# Design review: a nanobody against a BlaI/MecI/CopY family regulator

The nanobody covered a surface of helix, strand and loop, including the amino terminus, on a BlaI/MecI/CopY family transcriptional regulator from Eubacteriales Family XIII. Incertae Sedis. All structures and binding outcomes described here were computed, not measured.

Target sequence: MKHLPAAQLEVMLAVWEADEPITRNEIQRKLPDSQWKITTLNTLLNRLTQNGFLNFGHRGKEYVYSPLVTKDEYVAFEGKSILKNLYDNSIKKFVASVCNSSDLTEQEISSLQTLLSKLKEGDTCD

Starting nanobody: QVQLQESGGGLVQPGGSLRLSCAASGTGASLKPAGWYRQAPGKERELVASINSDGQPFYAESVEGRFTISRDNVKNTLYLQMNSLKPEDTAMYYCRDYLTDSWGQGTQVTVSS

Here is the predicted structure of the unmutated complex.
């Protein structure tokens, strides 16, 4: 799987938001107004299909698009990439960076503690 | 390392059939999602068929109705059943695991009378 450039990621976020296959026009309506010409969107959809992020099929005469790669699958890839490239594969460095730059709520801290306890006992996070 | 090994290519007459296989091994290989691509001499590699993590297939317009993609999750193997083969289907066929972005070495399919 490869890193999505910003424009392609915006298209994928619109497709992932849908609960069912959606048309190009439905995708365009989910994107910010003045940002997207239809020809640019067609080009990005073709690239995403060829790169294995989208499938398309037919609903009547119209093409409909659905994700080949789920948002969760992509987010997991990006998380591993960020850890590898910026944090030397150190979850400790990543968490420290987040703690220093933003406020975590006590509920978020408690949720992380529970998750870490499950991992330490050999449980999965699934 | 993910390893993908294609097999089942060969020489076949027009109208014939072939079944391609792609066996996945190594850490992280799932074939969920996965796809088949092909490349003819002097042309760009093109998507032929893909299958998502839930088993939903997609086909290029040029092969729809003739080719069937499937996955055996127990054997960790991807298949492409190719029926009604045409000379235009002649190409090197590649398997791809999308999550690891891994490719096989390819298997040659030649459709010739």

Each candidate was built on the best design so far, called the reference, and compared with it. Numbering is sequential along each chain and follows no antibody scheme.

## 1. Proline 33 to serine and leucine 99 to phenylalanine

After these edits, the predicted interface was less stable. In the reference, CDR1 Pro33 lay against target Leu68, while CDR3 Leu99 touched target Met1 and Glu73. The candidate had no reliable pose, and the effects of its edits could not be separated.

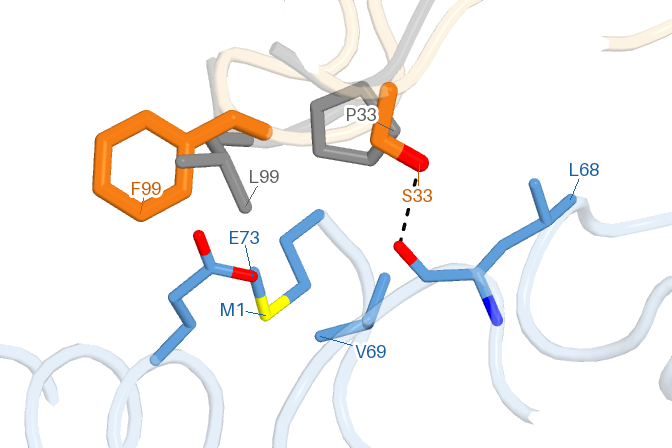
Proline 33 to serine and leucine 99 to phenylalanine, with old side chains gray, new ones orange, and target Met1, Leu68, Val69 and Glu73 blue. Dashes in these pictures mark polar contacts in a single prediction; the discussion ignores those that don't recur across predictions.

## 2. Serine 53 to asparagine

This CDR2 edit left the binder's modelled hold looser. Ser53 had donated a hydrogen bond to target Glu73. The longer amide may have fitted that spacing poorly, although no dependable pose was available to check.

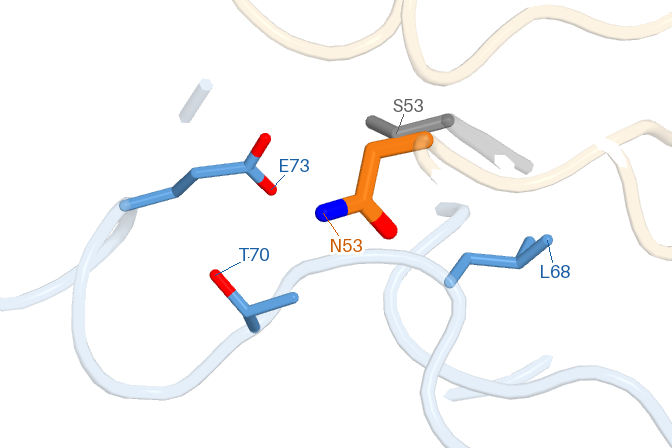
Serine 53 to asparagine, beside target Leu68, Thr70 and Glu73.

## 3. Proline 33 to asparagine

Calculations indicated that asparagine here disfavored complex formation, and the binder's placement was uncertain. As with serine, a polar group replaced the ring resting on target Leu68, suggesting that proline's nonpolar surface or rigidity mattered.

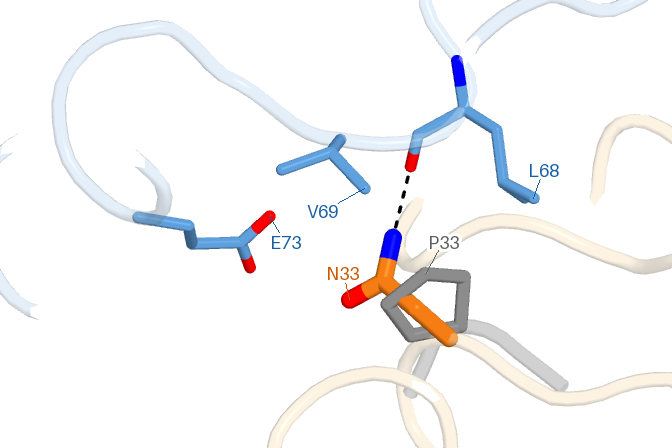
Proline 33 to asparagine, near target Leu68, Val69 and Glu73.

## 4. Tyrosine 98 to leucine

With this CDR3 edit, the binder was predicted to bind less tightly. Tyr98 had covered target Gly52 and Leu68 and shared a backbone hydrogen bond with target Met1. No trustworthy pose emerged, but a flat ring may have suited the surface over glycine better than a branched chain.

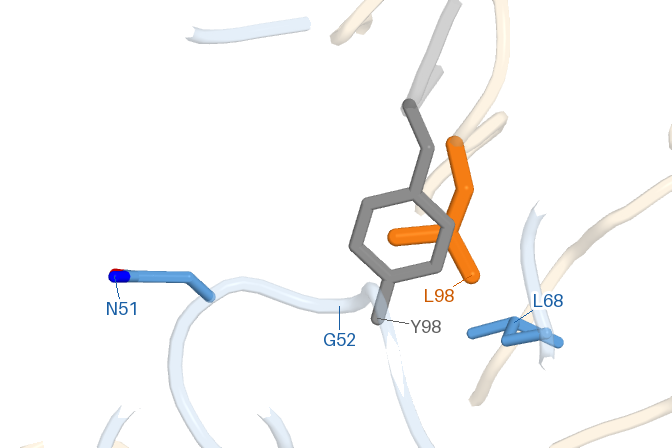
Tyrosine 98 to leucine, with target Asn51, Gly52 and Leu68.

## 5. Leucine 99 to methionine

I judged methionine a loser for predicted binding. Leu99 had paired its backbone with target Met1 while leaning on that residue and Glu73. Methionine is also hydrophobic, so leucine's branched shape perhaps mattered, though the new contacts were unresolved.

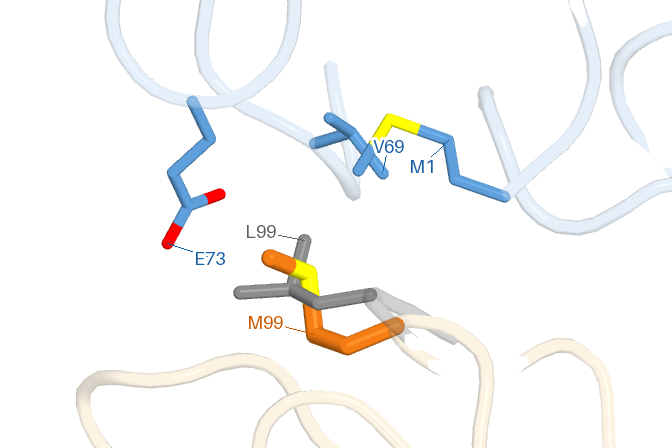
Leucine 99 to methionine, near target Met1, Val69 and Glu73.

## 6. Leucine 99 to phenylalanine

With this edit alone, the computed interface was less stable. The candidate could not be placed reliably, but a rigid ring may have been awkward in leucine's space beside target Met1 and Glu73.

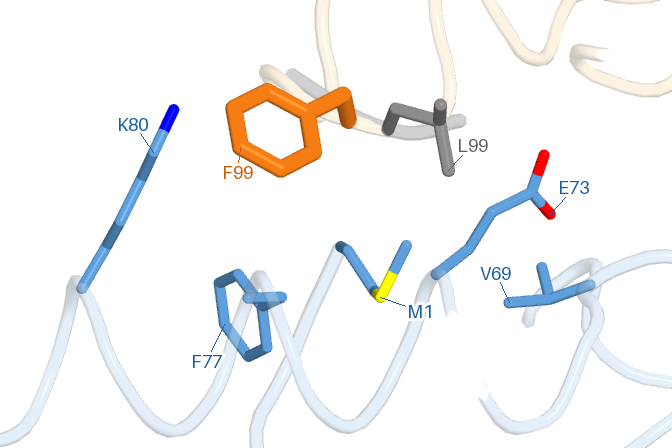
Leucine 99 to phenylalanine, with target Met1, Val69, Glu73, Phe77 and Lys80.

## 7. Serine 50 to proline and tyrosine 98 to phenylalanine

Together these edits tightened the predicted hold, and the candidate became the reference. In CDR2, Pro50 stayed against target Leu68 but gave up serine's hydrogen bond to target Asn55. Phe98 preserved tyrosine's contacts, so those did not require the hydroxyl. Elsewhere, binder Asn52 eased away from target Leu68, and binder Phe58 from target Phe56.

Less polar surroundings for target Leu68 may have outweighed these losses, but neither edit could be credited alone.

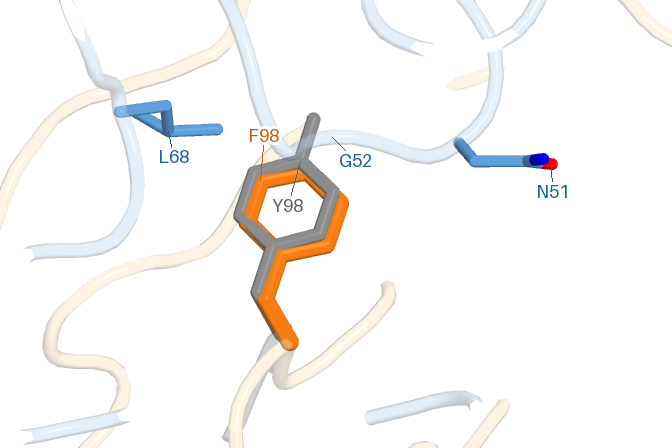
Tyrosine 98 to phenylalanine, beside target Asn51, Gly52 and Leu68.

## 8. Phenylalanine 58 to tyrosine and aspartate 101 to tyrosine

Calculations indicated that this pair strongly disfavored complex formation. CDR2 Phe58 had rested on target Asn55, and CDR3 Asp101 on target Met1. Trading a small acid for a large ring was the greater chemical change, but the candidate gave no credible pose to locate the cause.

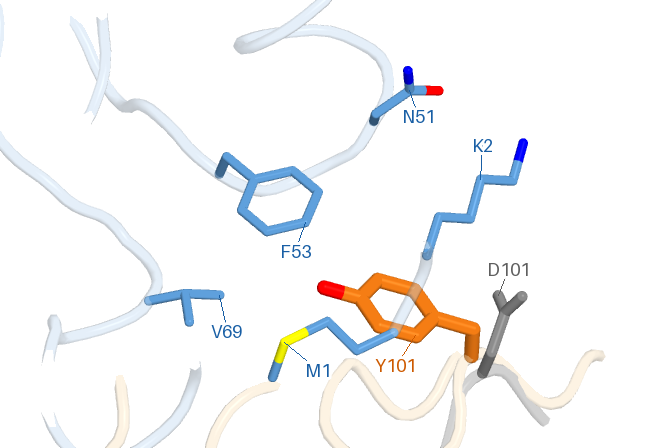
Aspartate 101 to tyrosine, overlaid on the reference pose, with target Met1, Lys2, Asn51, Phe53 and Val69.

## 9. Asparagine 52 to aspartate

With this CDR2 edit, the binder was expected to bind less tightly. Asp52 settled against target Leu68, which Asn52 had only grazed. The closer contact may have been costly, since a carboxylate beside leucine sheds water without gaining a polar partner.

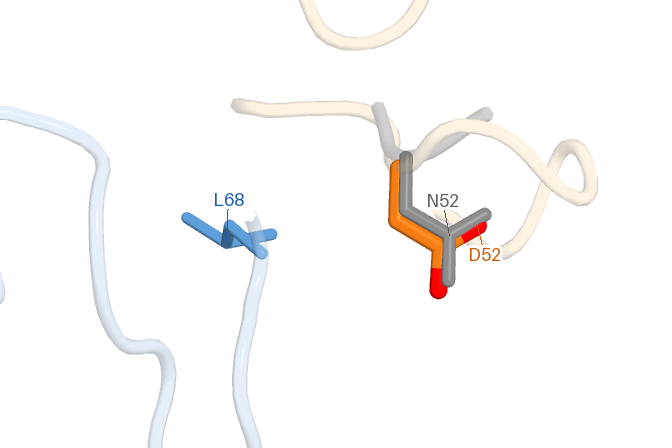
Asparagine 52 to aspartate, next to target Leu68.

## 10. Isoleucine 51 to threonine

I counted threonine a winner for predicted binding, and it joined Pro50 and Phe98 in the reference. Position 51 hardly met target Leu68 before or after, but its neighbors changed. Binder Asn52 regained contact with that leucine, and binder Ser53 formed hydrogen bonds to its backbone, while binder Leu99 lost its packing against target Met1. The benefit was probably indirect, through a resettling of CDR2.

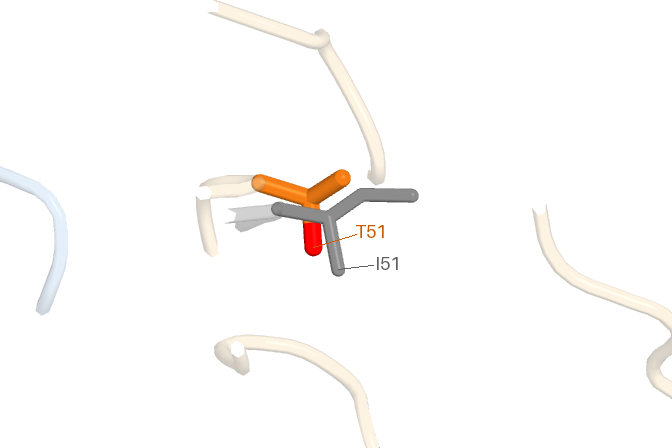
Isoleucine 51 to threonine, with no target residue near enough to draw.

## 11. Phenylalanine 58 to valine

The modelled interface after this edit was far less stable. In the reference, Phe58 now spanned target Asn55 and Leu68, whereas valine reached only Asn55. Binder Ser53 also lost its backbone pairing with target Leu68, suggesting that the disturbance spread along CDR2.

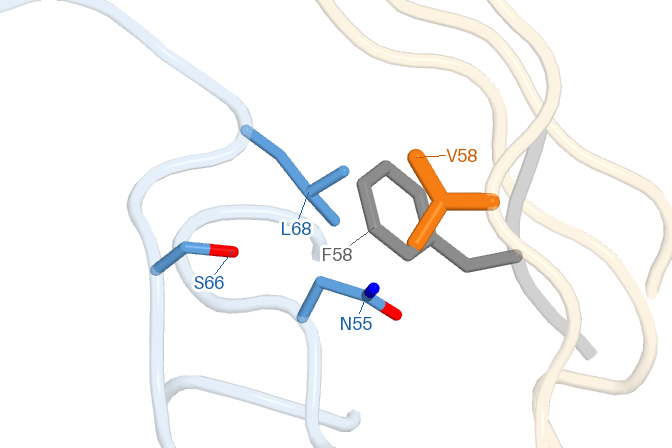
Phenylalanine 58 to valine, near target Asn55, Ser66 and Leu68.

## 12. Leucine 99 to phenylalanine

On the updated reference, this edit left the computed hold much looser. Leu99 had nestled against target Val69 and Glu73, whereas the ring met Met1 and Glu73. Binder residues 98 and 99 lost their backbone hydrogen bonds to target Met1, so accommodating the ring probably displaced CDR3.

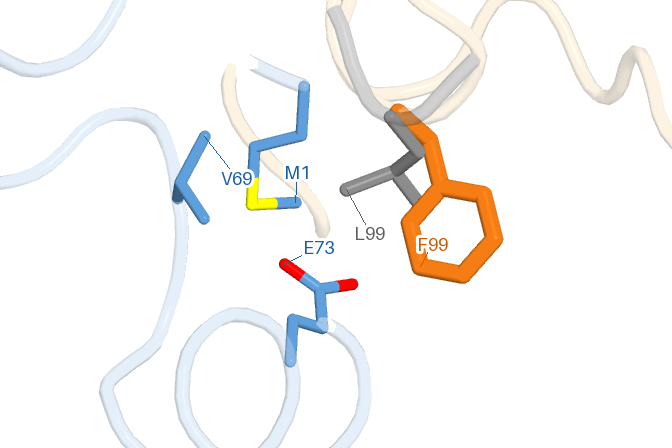
Leucine 99 to phenylalanine, beside target Met1, Val69 and Glu73.

## 13. Phenylalanine 58 to leucine and leucine 99 to tryptophan

In the calculations, these edits heavily disfavored the complex and left its arrangement uncertain. They removed the ring spanning target Asn55 and Leu68 and added bulk beside target Val69 and Glu73. Each resembled an earlier unfavorable edit, and either could have contributed.

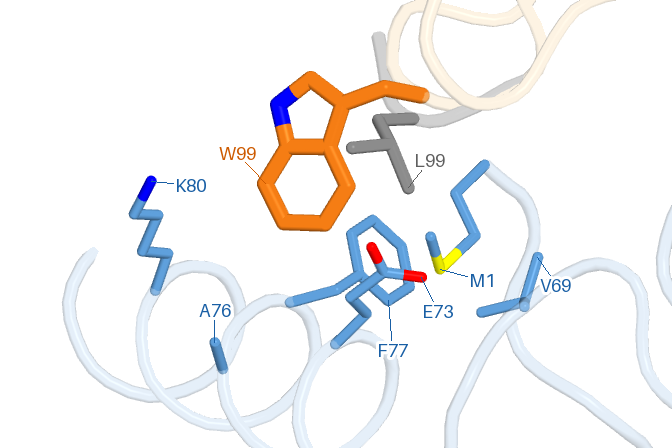
Leucine 99 to tryptophan, with target Met1, Val69, Glu73, Ala76, Phe77 and Lys80.

## 14. Phenylalanine 58 to tyrosine

With tyrosine, the binder was predicted to bind about as tightly, and the reference stood. The ring still lay across target Asn55 and Leu68, with no evident role for its hydroxyl. This cast suspicion on aspartate 101 to tyrosine in candidate 8, although the background differed.

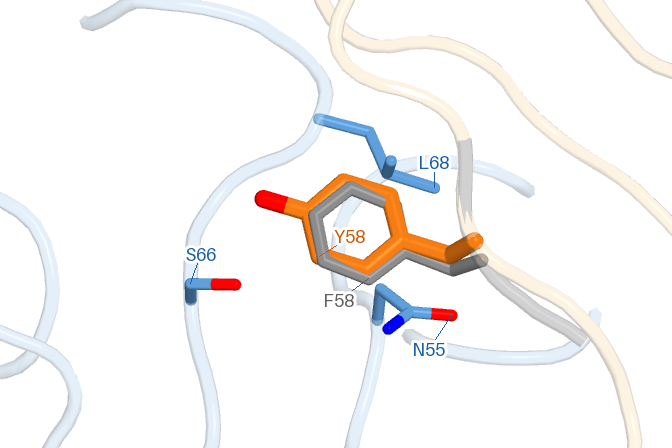
Phenylalanine 58 to tyrosine, near target Asn55, Ser66 and Leu68.

## 15. Phenylalanine 58 to asparagine

I rated asparagine a loss for modelled binding. It kept touching target Asn55 and added hydrogen bonds to that residue and the backbone of target Phe56, but no longer reached target Leu68. The polar bonds apparently did not repay the lost aromatic packing.

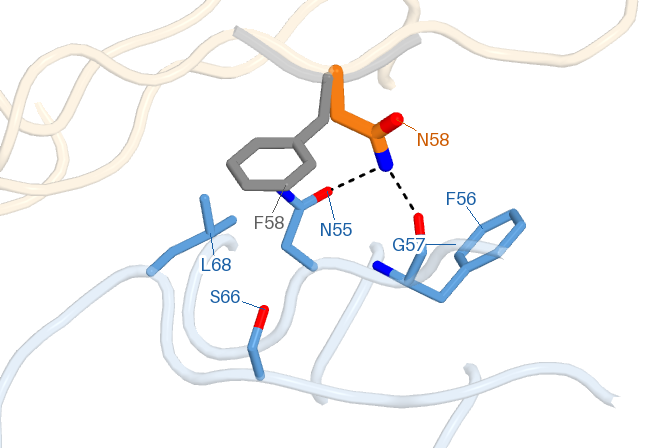
Phenylalanine 58 to asparagine, with target Asn55, Phe56, Gly57, Ser66 and Leu68.

## 16. Threonine 100 to serine

This CDR3 edit left the predicted hold about as it was and was not kept. Either residue merely brushed target Met1, so threonine's methyl group probably contributed little.

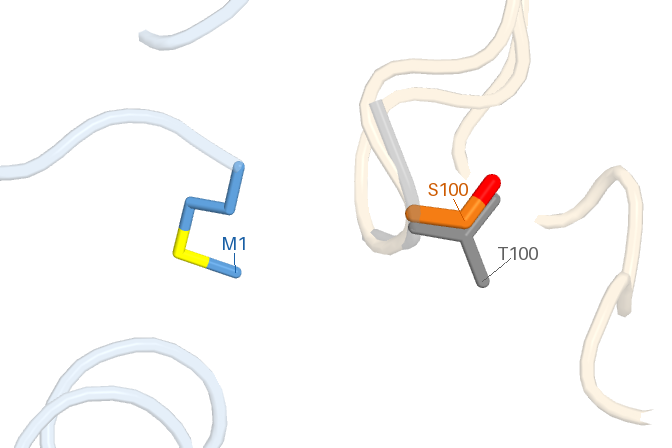
Threonine 100 to serine, beside target Met1.

## 17. Phenylalanine 58 to glycine

Calculations indicated that glycine favored complex formation, and it entered the reference. The ring's packing on target Asn55 and Leu68 disappeared, but the backbones of binder Gly58 and Gln56 made hydrogen bonds to Asn55. Binder Leu47 and Pro50 also came against target Phe56, while binder Ser53 released its bonds to target Leu68 and Glu73.

Removing the side chain entirely may have let the target strand approach in a way that valine and asparagine had not allowed.

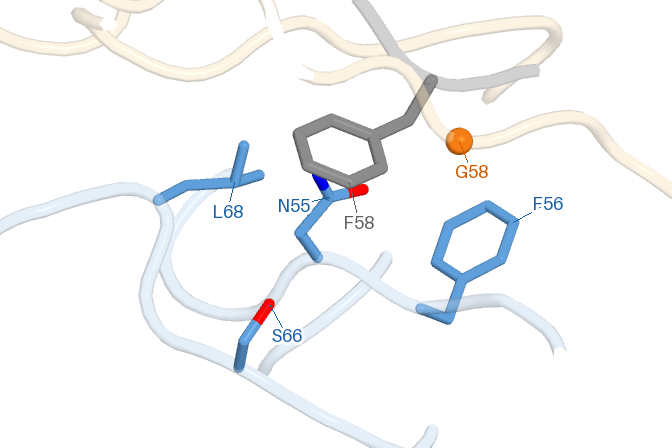
Phenylalanine 58 to glycine, near target Asn55, Phe56, Ser66 and Leu68.

## 18. Tyrosine 59 to phenylalanine and arginine 96 to threonine

With these edits, the binder was expected to bind far less tightly. CDR2 position 59 remained at the fringe of the interface. CDR3 Arg96, despite the like charge of nearby target Lys2, had bonded to the backbone of target Gln50 and lain against target Asn51. Threonine made no lasting contact.

The packing on target Phe56 and the bond from binder Gln56 also vanished, although binder Ser53 recovered bonds to target Leu68 and Glu73. Losing arginine's reach seemed the likelier cause, but it was not tested alone.

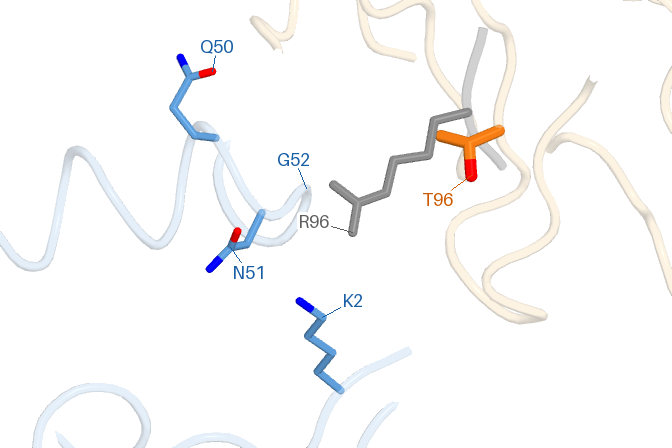
Arginine 96 to threonine, with target Lys2, Gln50, Asn51 and Gly52.

## 19. Glycine 58 to aspartate

After this edit, the predicted interface was far less stable. Aspartate touched target Asn55 and bonded to it in place of glycine's backbone, but binder Leu47 and Pro50 parted from target Phe56. Restoring a side chain probably blocked the close approach, and its charge may have added a cost.

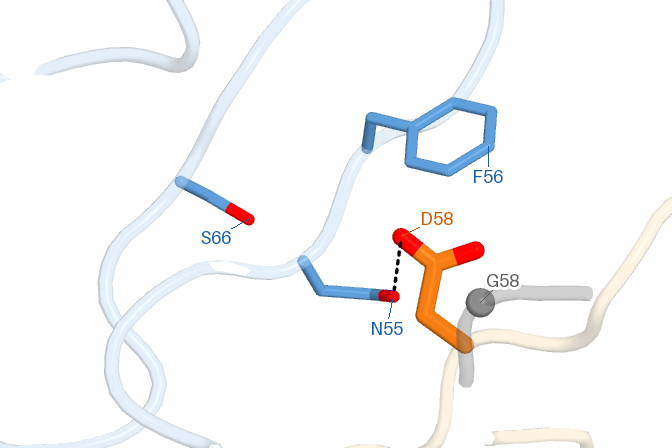
Glycine 58 to aspartate, beside target Asn55, Phe56 and Ser66.

## The final design and what the target wants

Candidate 17 was the best design, with a confidently modelled interface and far better predicted binding than the start. It carried serine 50 to proline, isoleucine 51 to threonine, phenylalanine 58 to glycine and tyrosine 98 to phenylalanine.

Final nanobody: QVQLQESGGGLVQPGGSLRLSCAASGTGASLKPAGWYRQAPGKERELVAPTNSDGQPGYAESVEGRFTISRDNVKNTLYLQMNSLKPEDTAMYYCRDFLTDSWGQGTQVTVSS

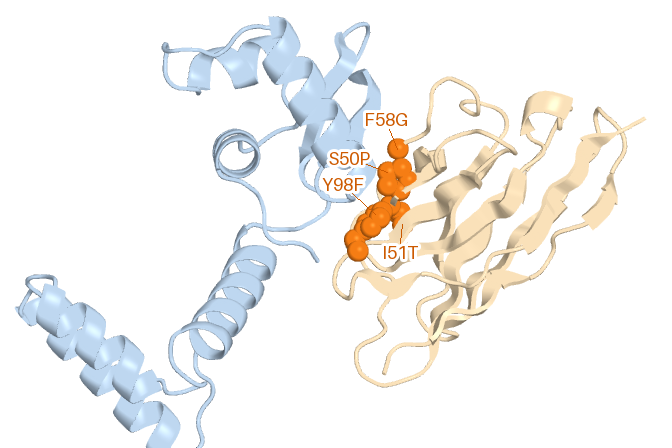
The whole final complex, with the target pale blue, the binder pale orange and side chains that differ from the start as orange spheres.

The predictions favored an uncharged, largely nonpolar cover for target Leu68, supplied by binder Pro33, Pro50, Asn52 and an aromatic ring at 98, with Thr51 apparently helping indirectly. At binder position 58 they favored glycine, with backbone bonds to target Asn55 and room for binder Leu47 and Pro50 to meet target Phe56. An aromatic ring was next best there.

In CDR3, they favored leucine at 99, lying against target Val69 and Glu73 with its backbone bonded to target Met1. They also supported keeping binder Arg96 and Asp101, though only through paired edits. Framework Tyr37 and Leu47 bonded to target Gln50 and were never varied.

The predictions argued against asparagine at binder positions 33 or 53, an acid at 52, leucine at 98, valine, asparagine or aspartate at 58, and methionine or aromatic rings at 99. Overall, they favored close backbone approach and well-fitted packing over side-chain hydrogen bonds gained at the expense of that fit.